# Designing a nanobody against an ANTAR domain-containing protein

Our target is an ANTAR domain-containing protein from Plantibacter.

Target sequence: MLTPEDEATAQAIVEELQTWDDVKRRRVLYQLAREVVESNGMNLDSAHAITSVGRTFGVDFMEAAAILRGAAEDVADERGHR

Starting nanobody, numbered sequentially along the chain: EVQLVESGGGLVQPGGSLRLSCAASGYTLILYVTGWYRQAPGKGREFVAAIIAGSYTRYADSVKGRFTISRDNSKNTVYLQMNSLRAEDTAVYYCAALSLLGGRPLYWGQGTQVTVSS

In silico complex, binder last:
């Protein structure tokens, strides 16, 4: 049975996100966006997921959307090159 | 809703290795912070390792250099490779997933026993 201490211990890792600088937040979000595009493709669900995670990372909606689009373009370019 | 199933625990001699698996069903783990926690008898649950994206990992000091967390997105599975095992690593190991999508749902597996004994 989980205690409040167990839940707090588990959530400390998410709190570490709040200590990241803007460059690291965007790099991690970019990597997540690539993984989403590679797994699920570029679609409305992917866009909602990445912009929502962007909010958790302190990246605004417009920036998160731009990061996702860049990731999708990069994945597409890689699949079109050897 | 995510359901998590741990496997790979067992009895091993000191210095040995085990690989734990945490398979998720229902939803992809990509959008979760996924990690391993352990609880020895009579003690509180302690953090072991976590992964956010493929290269973004964190470890408890007590396991750095010995344990490696990884994720295989095609199998929706997170692994904990445990090397150079010691008696003090004996515990029930739990997989946990915390959503990055807001609302902060936290999911736990049922645990897998790891016993390190001569």
């Amino acid at each position: 049975m989980l205690t409040p201490e167990d839940e707090a211990t588990a959530q400390a890792i998410v709190e570490e996100l709040q200590t990241w600088d803007d460059v690291k937040r965007r790099r991690v979000l970019y990597q997540l966006a690539r993984e989403v595009v590679e797994s699920n493709g570029m679609n409305l669900d992917s866009a909602h997921a990445i912009t929502s995670v962007g909010r958790t990372f302190g990246v605004d909606f417009m920036e998160a959307a731009a990061i996702l689009r860049g990731a999708a373009e990069d994945v597409a370019d890689e699949r079109g090159h050897r | 809703e995510v359901q998590l199933v741990e496997s790979g625990g067992g009895l091993v001699q000191p210095g040995g290795s085990l690989r734990l698996s945490c398979a998720a069903s229902g939803y992809t783990l990509i959008l979760y912070v996924t990690g391993w926690y352990r609880q020895a008898p009579g003690k509180g649950r302690e953090f072991v390792a976590a992964i956010i994206a493929g290269s973004y990992t964190r470890y408890a000091d007590s396991v750095k250099g010995r344990f490696t967390i990884s994720r295989d997105n095609s199998k929706n599975t997170v692994y904990l490779q445990m090397n150079s095992l010691r008696a003090e690593d004996t515990a029930v190991y739990y997989c946990a997933a915390l959503s990055l999508l807001g609302g902060r749902p936290l999911y736990w597996g049922q645990g897998t026993q790891v016993t390190v004994s001569s």

Every structure and every change in binding we discuss comes from computation, and none is a laboratory measurement.

## 1. Positions 31 and 58

We begin with phenylalanine in place of Leu31 and threonine in place of Arg58, and the result is a predicted loss.

In the starting nanobody, Leu31 of CDR1 rests against the target's Val36, while Arg58 of CDR2 lies along the target's Glu16 and forms a salt bridge with it. The variant has no reliable placement on the target, so we have no new contacts to read. A rigid ring may fit poorly where leucine sits, and threonine is short and uncharged, but we cannot separate the two effects. We keep the starting design.

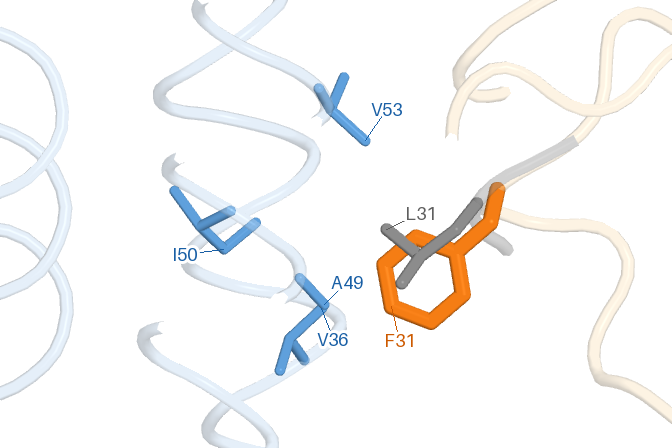
Phenylalanine in place of Leu31 near the target's Val36, Ala49, Ile50 and Val53, with the old side chain gray, the new one orange and target residues blue. Dashes in these pictures mark polar contacts in a single prediction; the text follows the consensus of the predictions, so the two can differ.

## 2. Positions 54 and 58

Next come serine in place of Gly54 and glutamine in place of Arg58, both in CDR2. Together they bring a predicted gain.

Gly54 hydrogen-bonds to the target's Glu35 through its backbone, and serine adds a hydroxyl that can serve the same partner. Gln58 gives up the salt bridge to the target's Glu16 but still lies against that residue.

Other contacts shift too. The binder's Asn73 now hydrogen-bonds to Glu35, its Ile52 reaches Val28 and its Leu98 reaches Ala10. Meanwhile, framework residues Tyr37, Arg45 and Phe47 let go of the target's Ala10, Asp6 and Ile13, respectively. Better hydrogen bonding around Glu35 is a plausible explanation, though neither mutation is tested alone. We carry both forward.

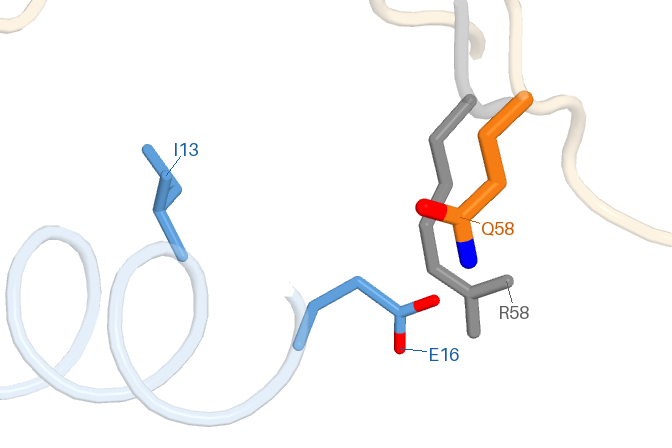
Glutamine in place of Arg58, shown with the target's Ile13 and Glu16.

## 3. Positions 33 and 53

With glutamate in place of Val33 and histidine in place of Ala53, we see a large predicted loss.

Val33 in CDR1 touches the target's Ile13, and Ala53 in CDR2 tucks against its Gln31 and Leu32. No dependable complex emerges once they are replaced. Glutamate would bring a charge to a nonpolar contact, and histidine would need far more room than a methyl group. Either could be responsible, and we keep neither.

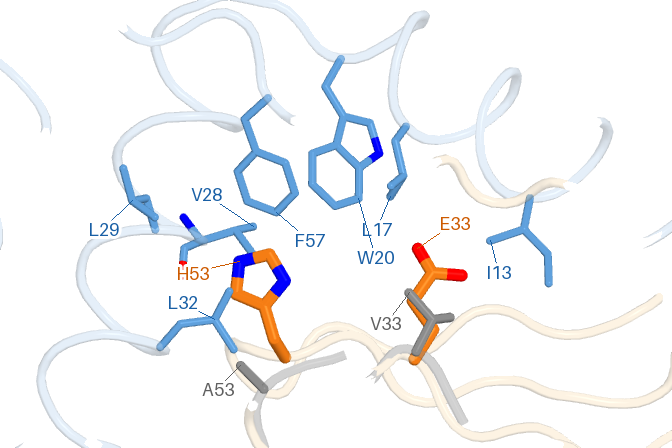
Histidine in place of Ala53 and glutamate in place of Val33, overlaid on the earlier design's pose, with target residues including Ile13, Trp20, Val28 and Leu32.

## 4. Positions 54 and 56

Now we put threonine in place of Ser54 and tryptophan in place of Tyr56. The predicted loss is large.

Like serine, Thr54 hydrogen-bonds to the target's Glu35, and its backbone does so as well. Tyr56 lies on the target's Val28 and Gln31, whereas tryptophan keeps Val28, leaves Gln31 and extends to Trp20 and Lys24. The binder's Ile52 also picks up the target's Leu32.

These contacts look perfectly reasonable, and they do not explain the loss. Notice that touching more of the target is no guarantee of a better prediction. Ser54 and Tyr56 stay.

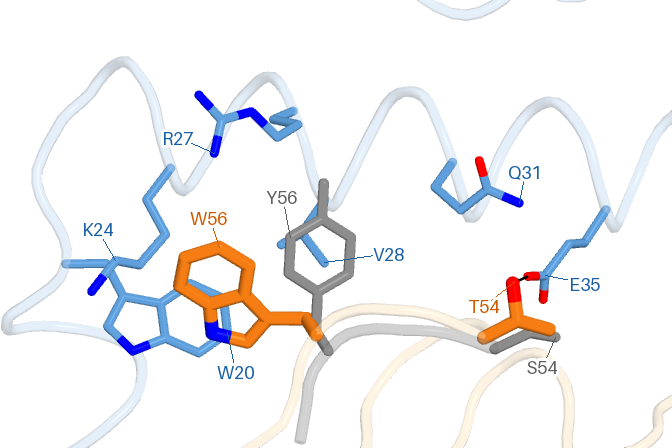
Tryptophan in place of Tyr56 and threonine in place of Ser54, with the target's Trp20, Lys24, Arg27, Val28, Gln31 and Glu35.

## 5. Position 56

What about arginine in place of Tyr56? On its own, it causes a large predicted loss.

We give up the ring that covers the target's Val28 and Gln31, and the nanobody's position becomes uncertain. The target's Lys24 and Arg27 are close by, so another positive charge may be unwelcome. Since the variant carrying tryptophan also falls short, charge may be only part of the story, with shape mattering too. We retain tyrosine.

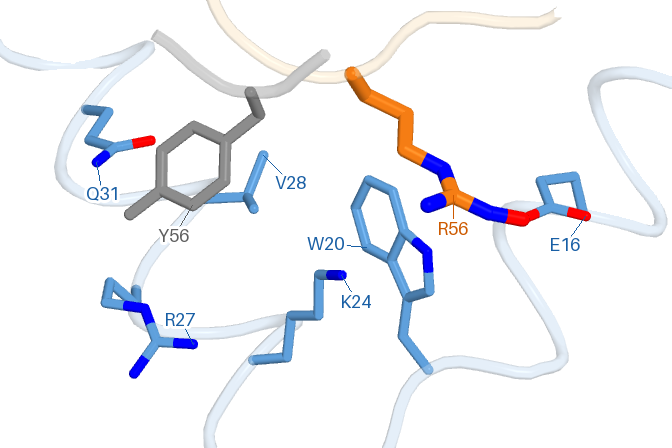
Arginine in place of Tyr56, among target residues including Lys24, Arg27, Val28 and Gln31.

## 6. Position 33

Proline in place of Val33 gives a large predicted loss.

Valine supplies a small nonpolar contact with the target's Ile13, and with proline we get no trustworthy pose. Proline is nonpolar too, but it restricts the backbone and lacks the amide hydrogen used in strand pairing. Taking this together with the glutamate variant, we can infer that the site suits a compact hydrophobic residue on an ordinary backbone. Val33 remains.

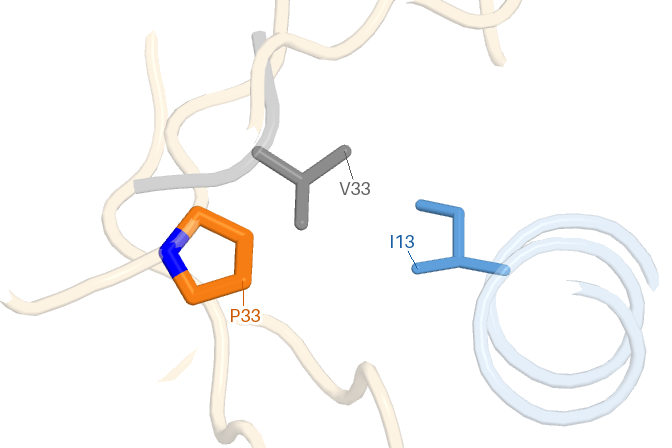
Proline in place of Val33, beside the target's Ile13.

## 7. Position 30

Here we try tryptophan in place of Ile30, in CDR1, and the outcome is a large predicted loss.

Isoleucine leans on the target's Glu35. Tryptophan keeps that contact and spreads onto Val36 and Ser39, while the binder's Ile52 gains the target's Leu32. However, the hydrogen bond from the binder's Asn73 to Glu35 disappears. The bulky ring may disturb the polar arrangement around that glutamate, at a cost the extra surface does not repay. We stay with isoleucine.

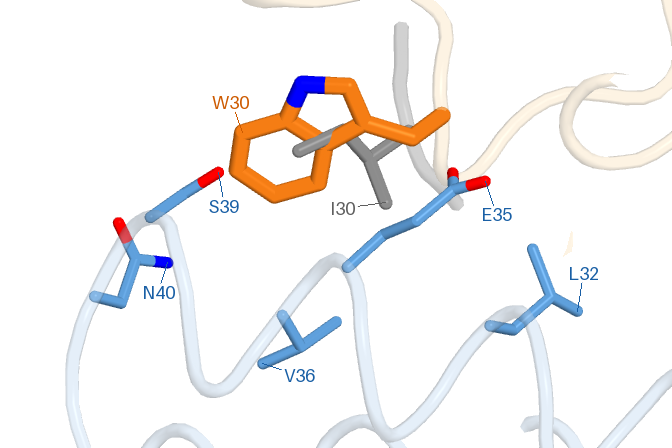
Tryptophan in place of Ile30, with the target's Leu32, Glu35, Val36, Ser39 and Asn40.

## 8. Positions 31 and 98

This variant has serine in place of Leu31 and tyrosine in place of Leu98, and it comes out as a large predicted loss.

Leu31 covers the target's Val36, and Leu98, in CDR3, sits on its Ala10 and Ile13. The variant finds no convincing binding position. Serine removes most of a hydrophobic side chain, while tyrosine asks for more space, and this result alone cannot tell us which matters. The best design so far is unchanged.

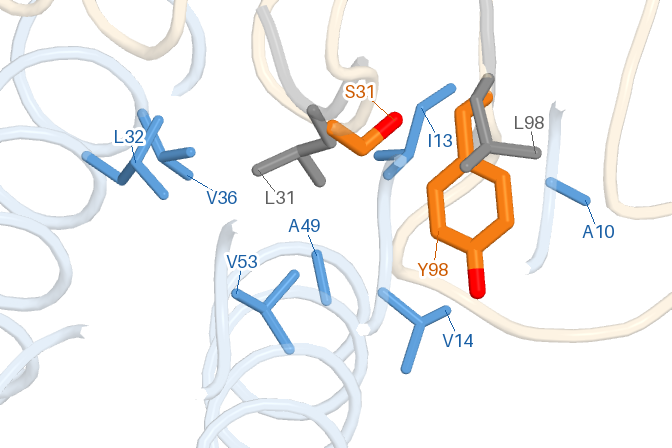
Tyrosine in place of Leu98 and serine in place of Leu31, with target residues including Ala10, Ile13, Val14 and Val36.

## 9. Position 52

A large predicted loss follows when we put serine in place of Ile52.

This CDR2 isoleucine nestles among the target's Trp20, Val28 and Phe57, which are far apart in sequence but form one hydrophobic patch. With serine, the complex can no longer be placed with confidence. A small polar side chain probably leaves that patch unfilled. Because it is the only mutation, we have good reason to keep Ile52.

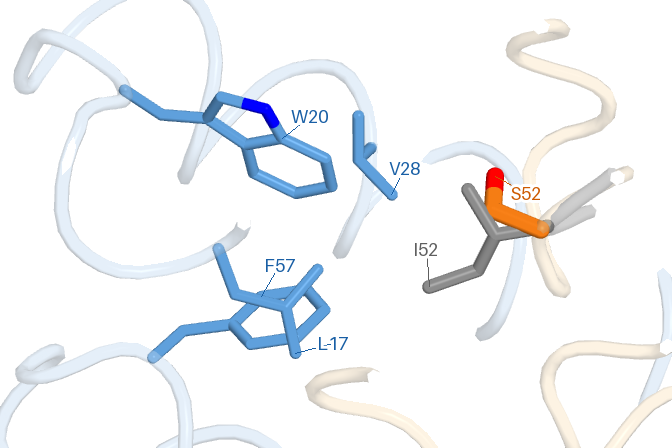
Serine in place of Ile52, overlaid on the earlier design's pose, with the target's Leu17, Trp20, Val28 and Phe57.

## 10. Positions 32 and 98

We now combine phenylalanine in place of Tyr32 with tyrosine in place of Leu98, for a predicted gain.

Position 32, in CDR1, makes no consistent contact with the target before or after. At position 98, tyrosine preserves leucine's contacts with the target's Ala10 and Ile13 and extends to Val14, so the ring seems well suited to this nonpolar helix face.

Think back to variant 8, which also has Tyr98. Serine at position 31 now looks the likelier cause of that loss, although the variants differ at position 32 as well. Phe32 and Tyr98 both join the best design so far.

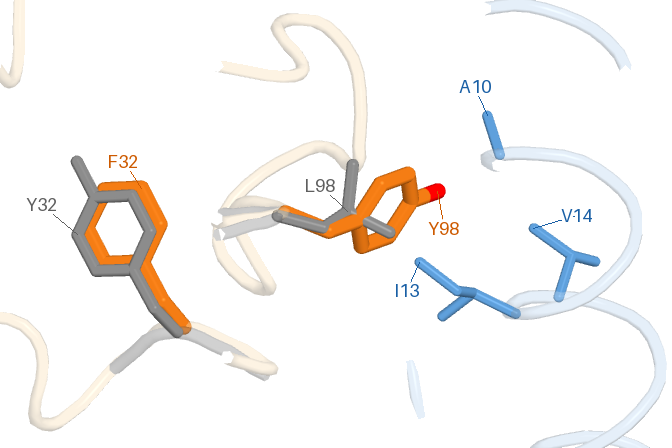
Tyrosine in place of Leu98 and phenylalanine in place of Tyr32, shown with the target's Ala10, Ile13 and Val14.

## 11. Positions 53 and 54

Arginine in place of Ala53, together with threonine in place of Ser54, produces a large predicted loss.

Before the change, Ala53 fits against the target's Gln31 and Leu32, and Ser54 hydrogen-bonds to its Glu35. Afterward, we have no credible pose to inspect. Both arginine and the earlier histidine are much bigger than alanine, which suggests limited room at position 53. But neither is tried alone, and Thr54 also appears in an earlier losing variant. We drop both mutations.

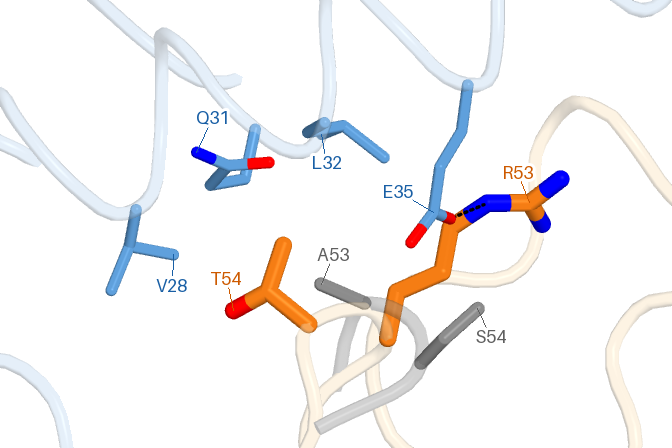
Arginine in place of Ala53 and threonine in place of Ser54, with the target's Val28, Gln31, Leu32 and Glu35.

## 12. Position 100

Moving to CDR3, we put asparagine in place of Leu100 and get a large predicted loss.

Leucine presses its side chain against the target's Val53 and Phe57, while its backbone hydrogen-bonds to Thr56. With asparagine, the binding arrangement is unresolved. The two residues are broadly similar in size, and asparagine could offer the same backbone bond, so the likely problem is a polar amide facing a greasy surface. Leucine stays.

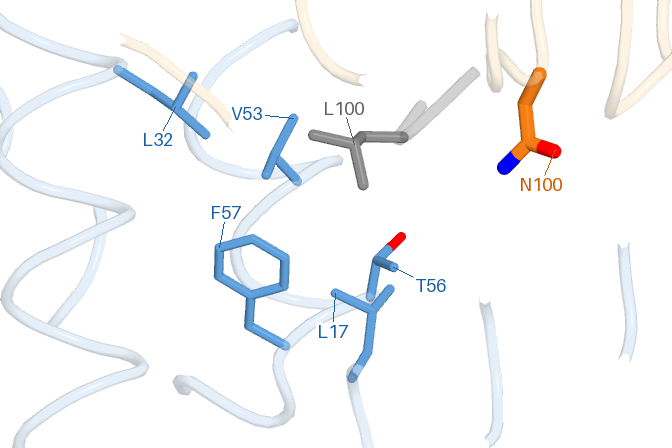
Asparagine in place of Leu100, overlaid on the earlier design's pose, with the target's Leu17, Leu32, Val53, Thr56 and Phe57.

## 13. Position 98

Leucine in place of Tyr98 reverses an earlier mutation, and it registers as a predicted loss.

Leucine holds on to the target's Ala10 and Ile13 but does not reach Val14. Elsewhere, the binder's Tyr56, Leu100 and Leu101 gain contacts with the target's Arg27, Leu32 and Val53, respectively, which evidently do not compensate.

Because Phe32 stays put, this comparison isolates position 98. Tyrosine itself helps the prediction, probably by covering more of the helix, and we keep it.

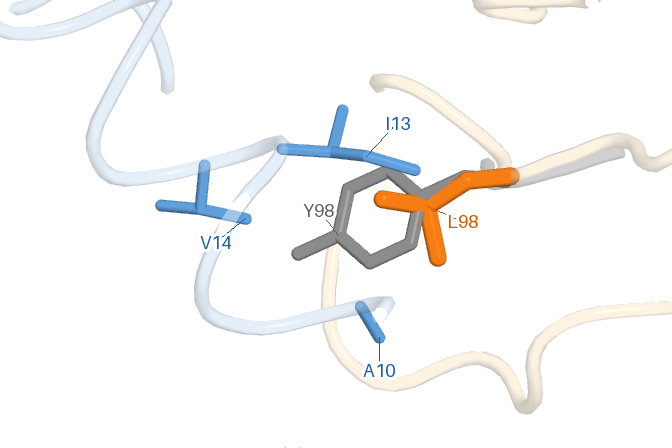
Leucine in place of Tyr98, next to the target's Ala10, Ile13 and Val14.

## 14. Positions 30 and 56

With leucine in place of Ile30 and aspartate in place of Tyr56, the verdict is a predicted loss.

Where Ile30 rests on the target's Glu35, leucine only grazes Leu32, Glu35 and Ser39. Asp56 keeps tyrosine's contact with the target's Val28 and forms a salt bridge with Arg27. In addition, the binder's Leu31 gains the target's Leu32 and Val53, and its Pro105 meets Leu2.

That salt bridge fits the idea that the neighborhood of position 56 is positively charged, yet the pair still falls short. The looser fit at position 30 or the missing aromatic ring could be the reason. Neither mutation is carried forward.

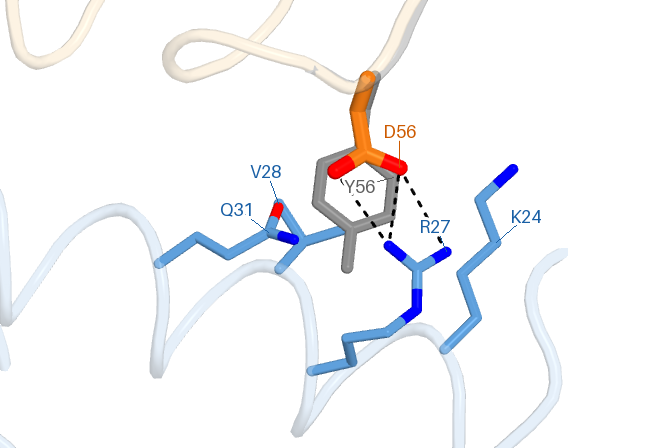
Aspartate in place of Tyr56, with the target's Lys24, Arg27, Val28 and Gln31.

## 15. Position 106

Asparagine in place of Leu106, in CDR3, leads to a large predicted loss.

Leucine lies against Asp6 and Thr9 near the start of the target's first helix. Asparagine loses those contacts and merely brushes Leu2 and Ala10. Even polar target residues have carbon atoms to pack against, and leucine appears to use them better than the shorter amide can. We keep Leu106.

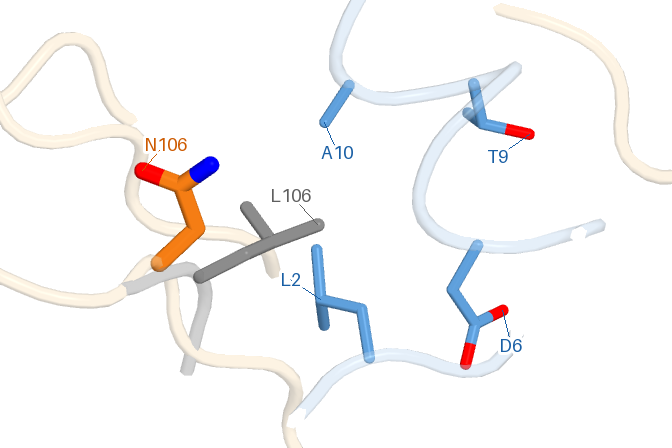
Asparagine in place of Leu106, with the target's Leu2, Asp6, Thr9 and Ala10.

## 16. Position 105

For arginine in place of Pro105, also in CDR3, we find a predicted gain.

Neither residue makes a lasting contact with the target. Elsewhere, the binder's Tyr56 gains the target's Arg27, and its Gln58 loses a hydrogen bond to Glu16, so the contacts do not really explain the result. Removing proline may let the loop settle differently, or a positive charge may suit the acidic start of the target, but both ideas are conjecture. We carry Arg105 forward.

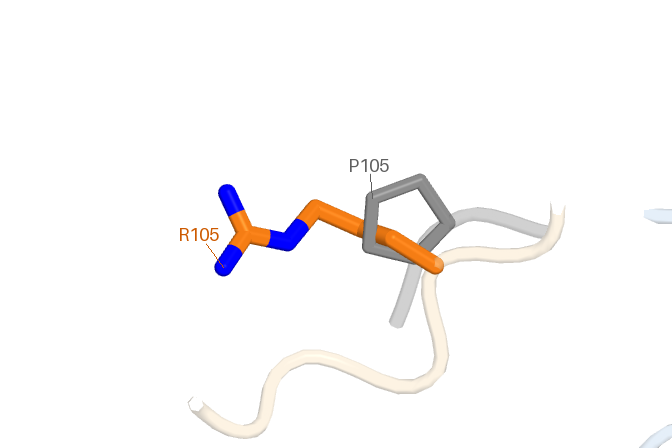
Arginine in place of Pro105, with no target residue close enough to be drawn.

## What this target wants from a binder

Variant 16 is our best design overall. It differs from the start by Phe32, Ser54, Gln58, Tyr98 and Arg105, which together give a large predicted gain and a confidently modelled interface.

Final sequence: EVQLVESGGGLVQPGGSLRLSCAASGYTLILFVTGWYRQAPGKGREFVAAIIASSYTQYADSVKGRFTISRDNSKNTVYLQMNSLRAEDTAVYYCAAYSLLGGRRLYWGQGTQVTVSS

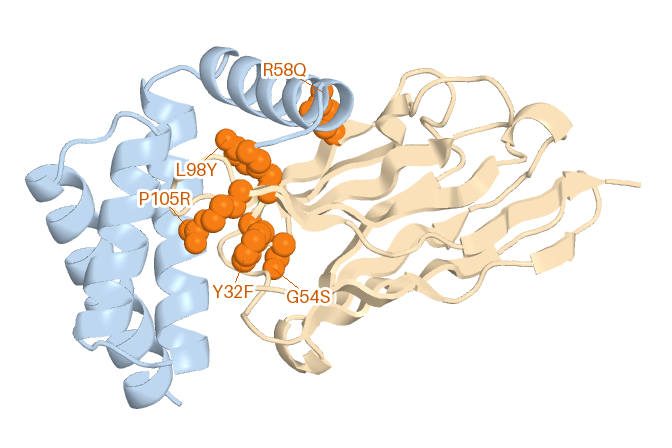
The whole final complex, with the target pale blue, the binder pale orange and side chains that differ from the start as orange spheres.

Above all, the predictions favor well-fitted hydrophobic side chains. The binder's Ile52 meets the target's Trp20, Val28, Leu32 and Phe57, its Leu100 meets Val53 and Phe57, and its Leu106 lies on Asp6 and Thr9. Position 98 prefers tyrosine to leucine across the target's Ala10, Ile13 and Val14. With less direct evidence, the binder's Leu31 seems to suit the target's Val36 and Ala49.

Around that core, the favored design surrounds the target's Glu35 with polar partners: hydrogen bonds from Ser54 and Asn73, and a salt bridge from Arg71. It keeps the binder's Tyr56 against the target's Arg27, Val28 and Gln31, with compact side chains at binder positions 33 and 53. The binder's Arg45 and Arg104 pair with the target's Glu5 and Glu7, although no variant tests those salt bridges.

The predictions argue against small polar residues at binder positions 52, 100 and 106, and probably 31. They also disfavor tryptophan at 30, proline at 33, arginine at 56 and, more tentatively, bulk at 53. On this target, they reward side chains that fit their patch, and extra contacts or a new salt bridge are not enough by themselves.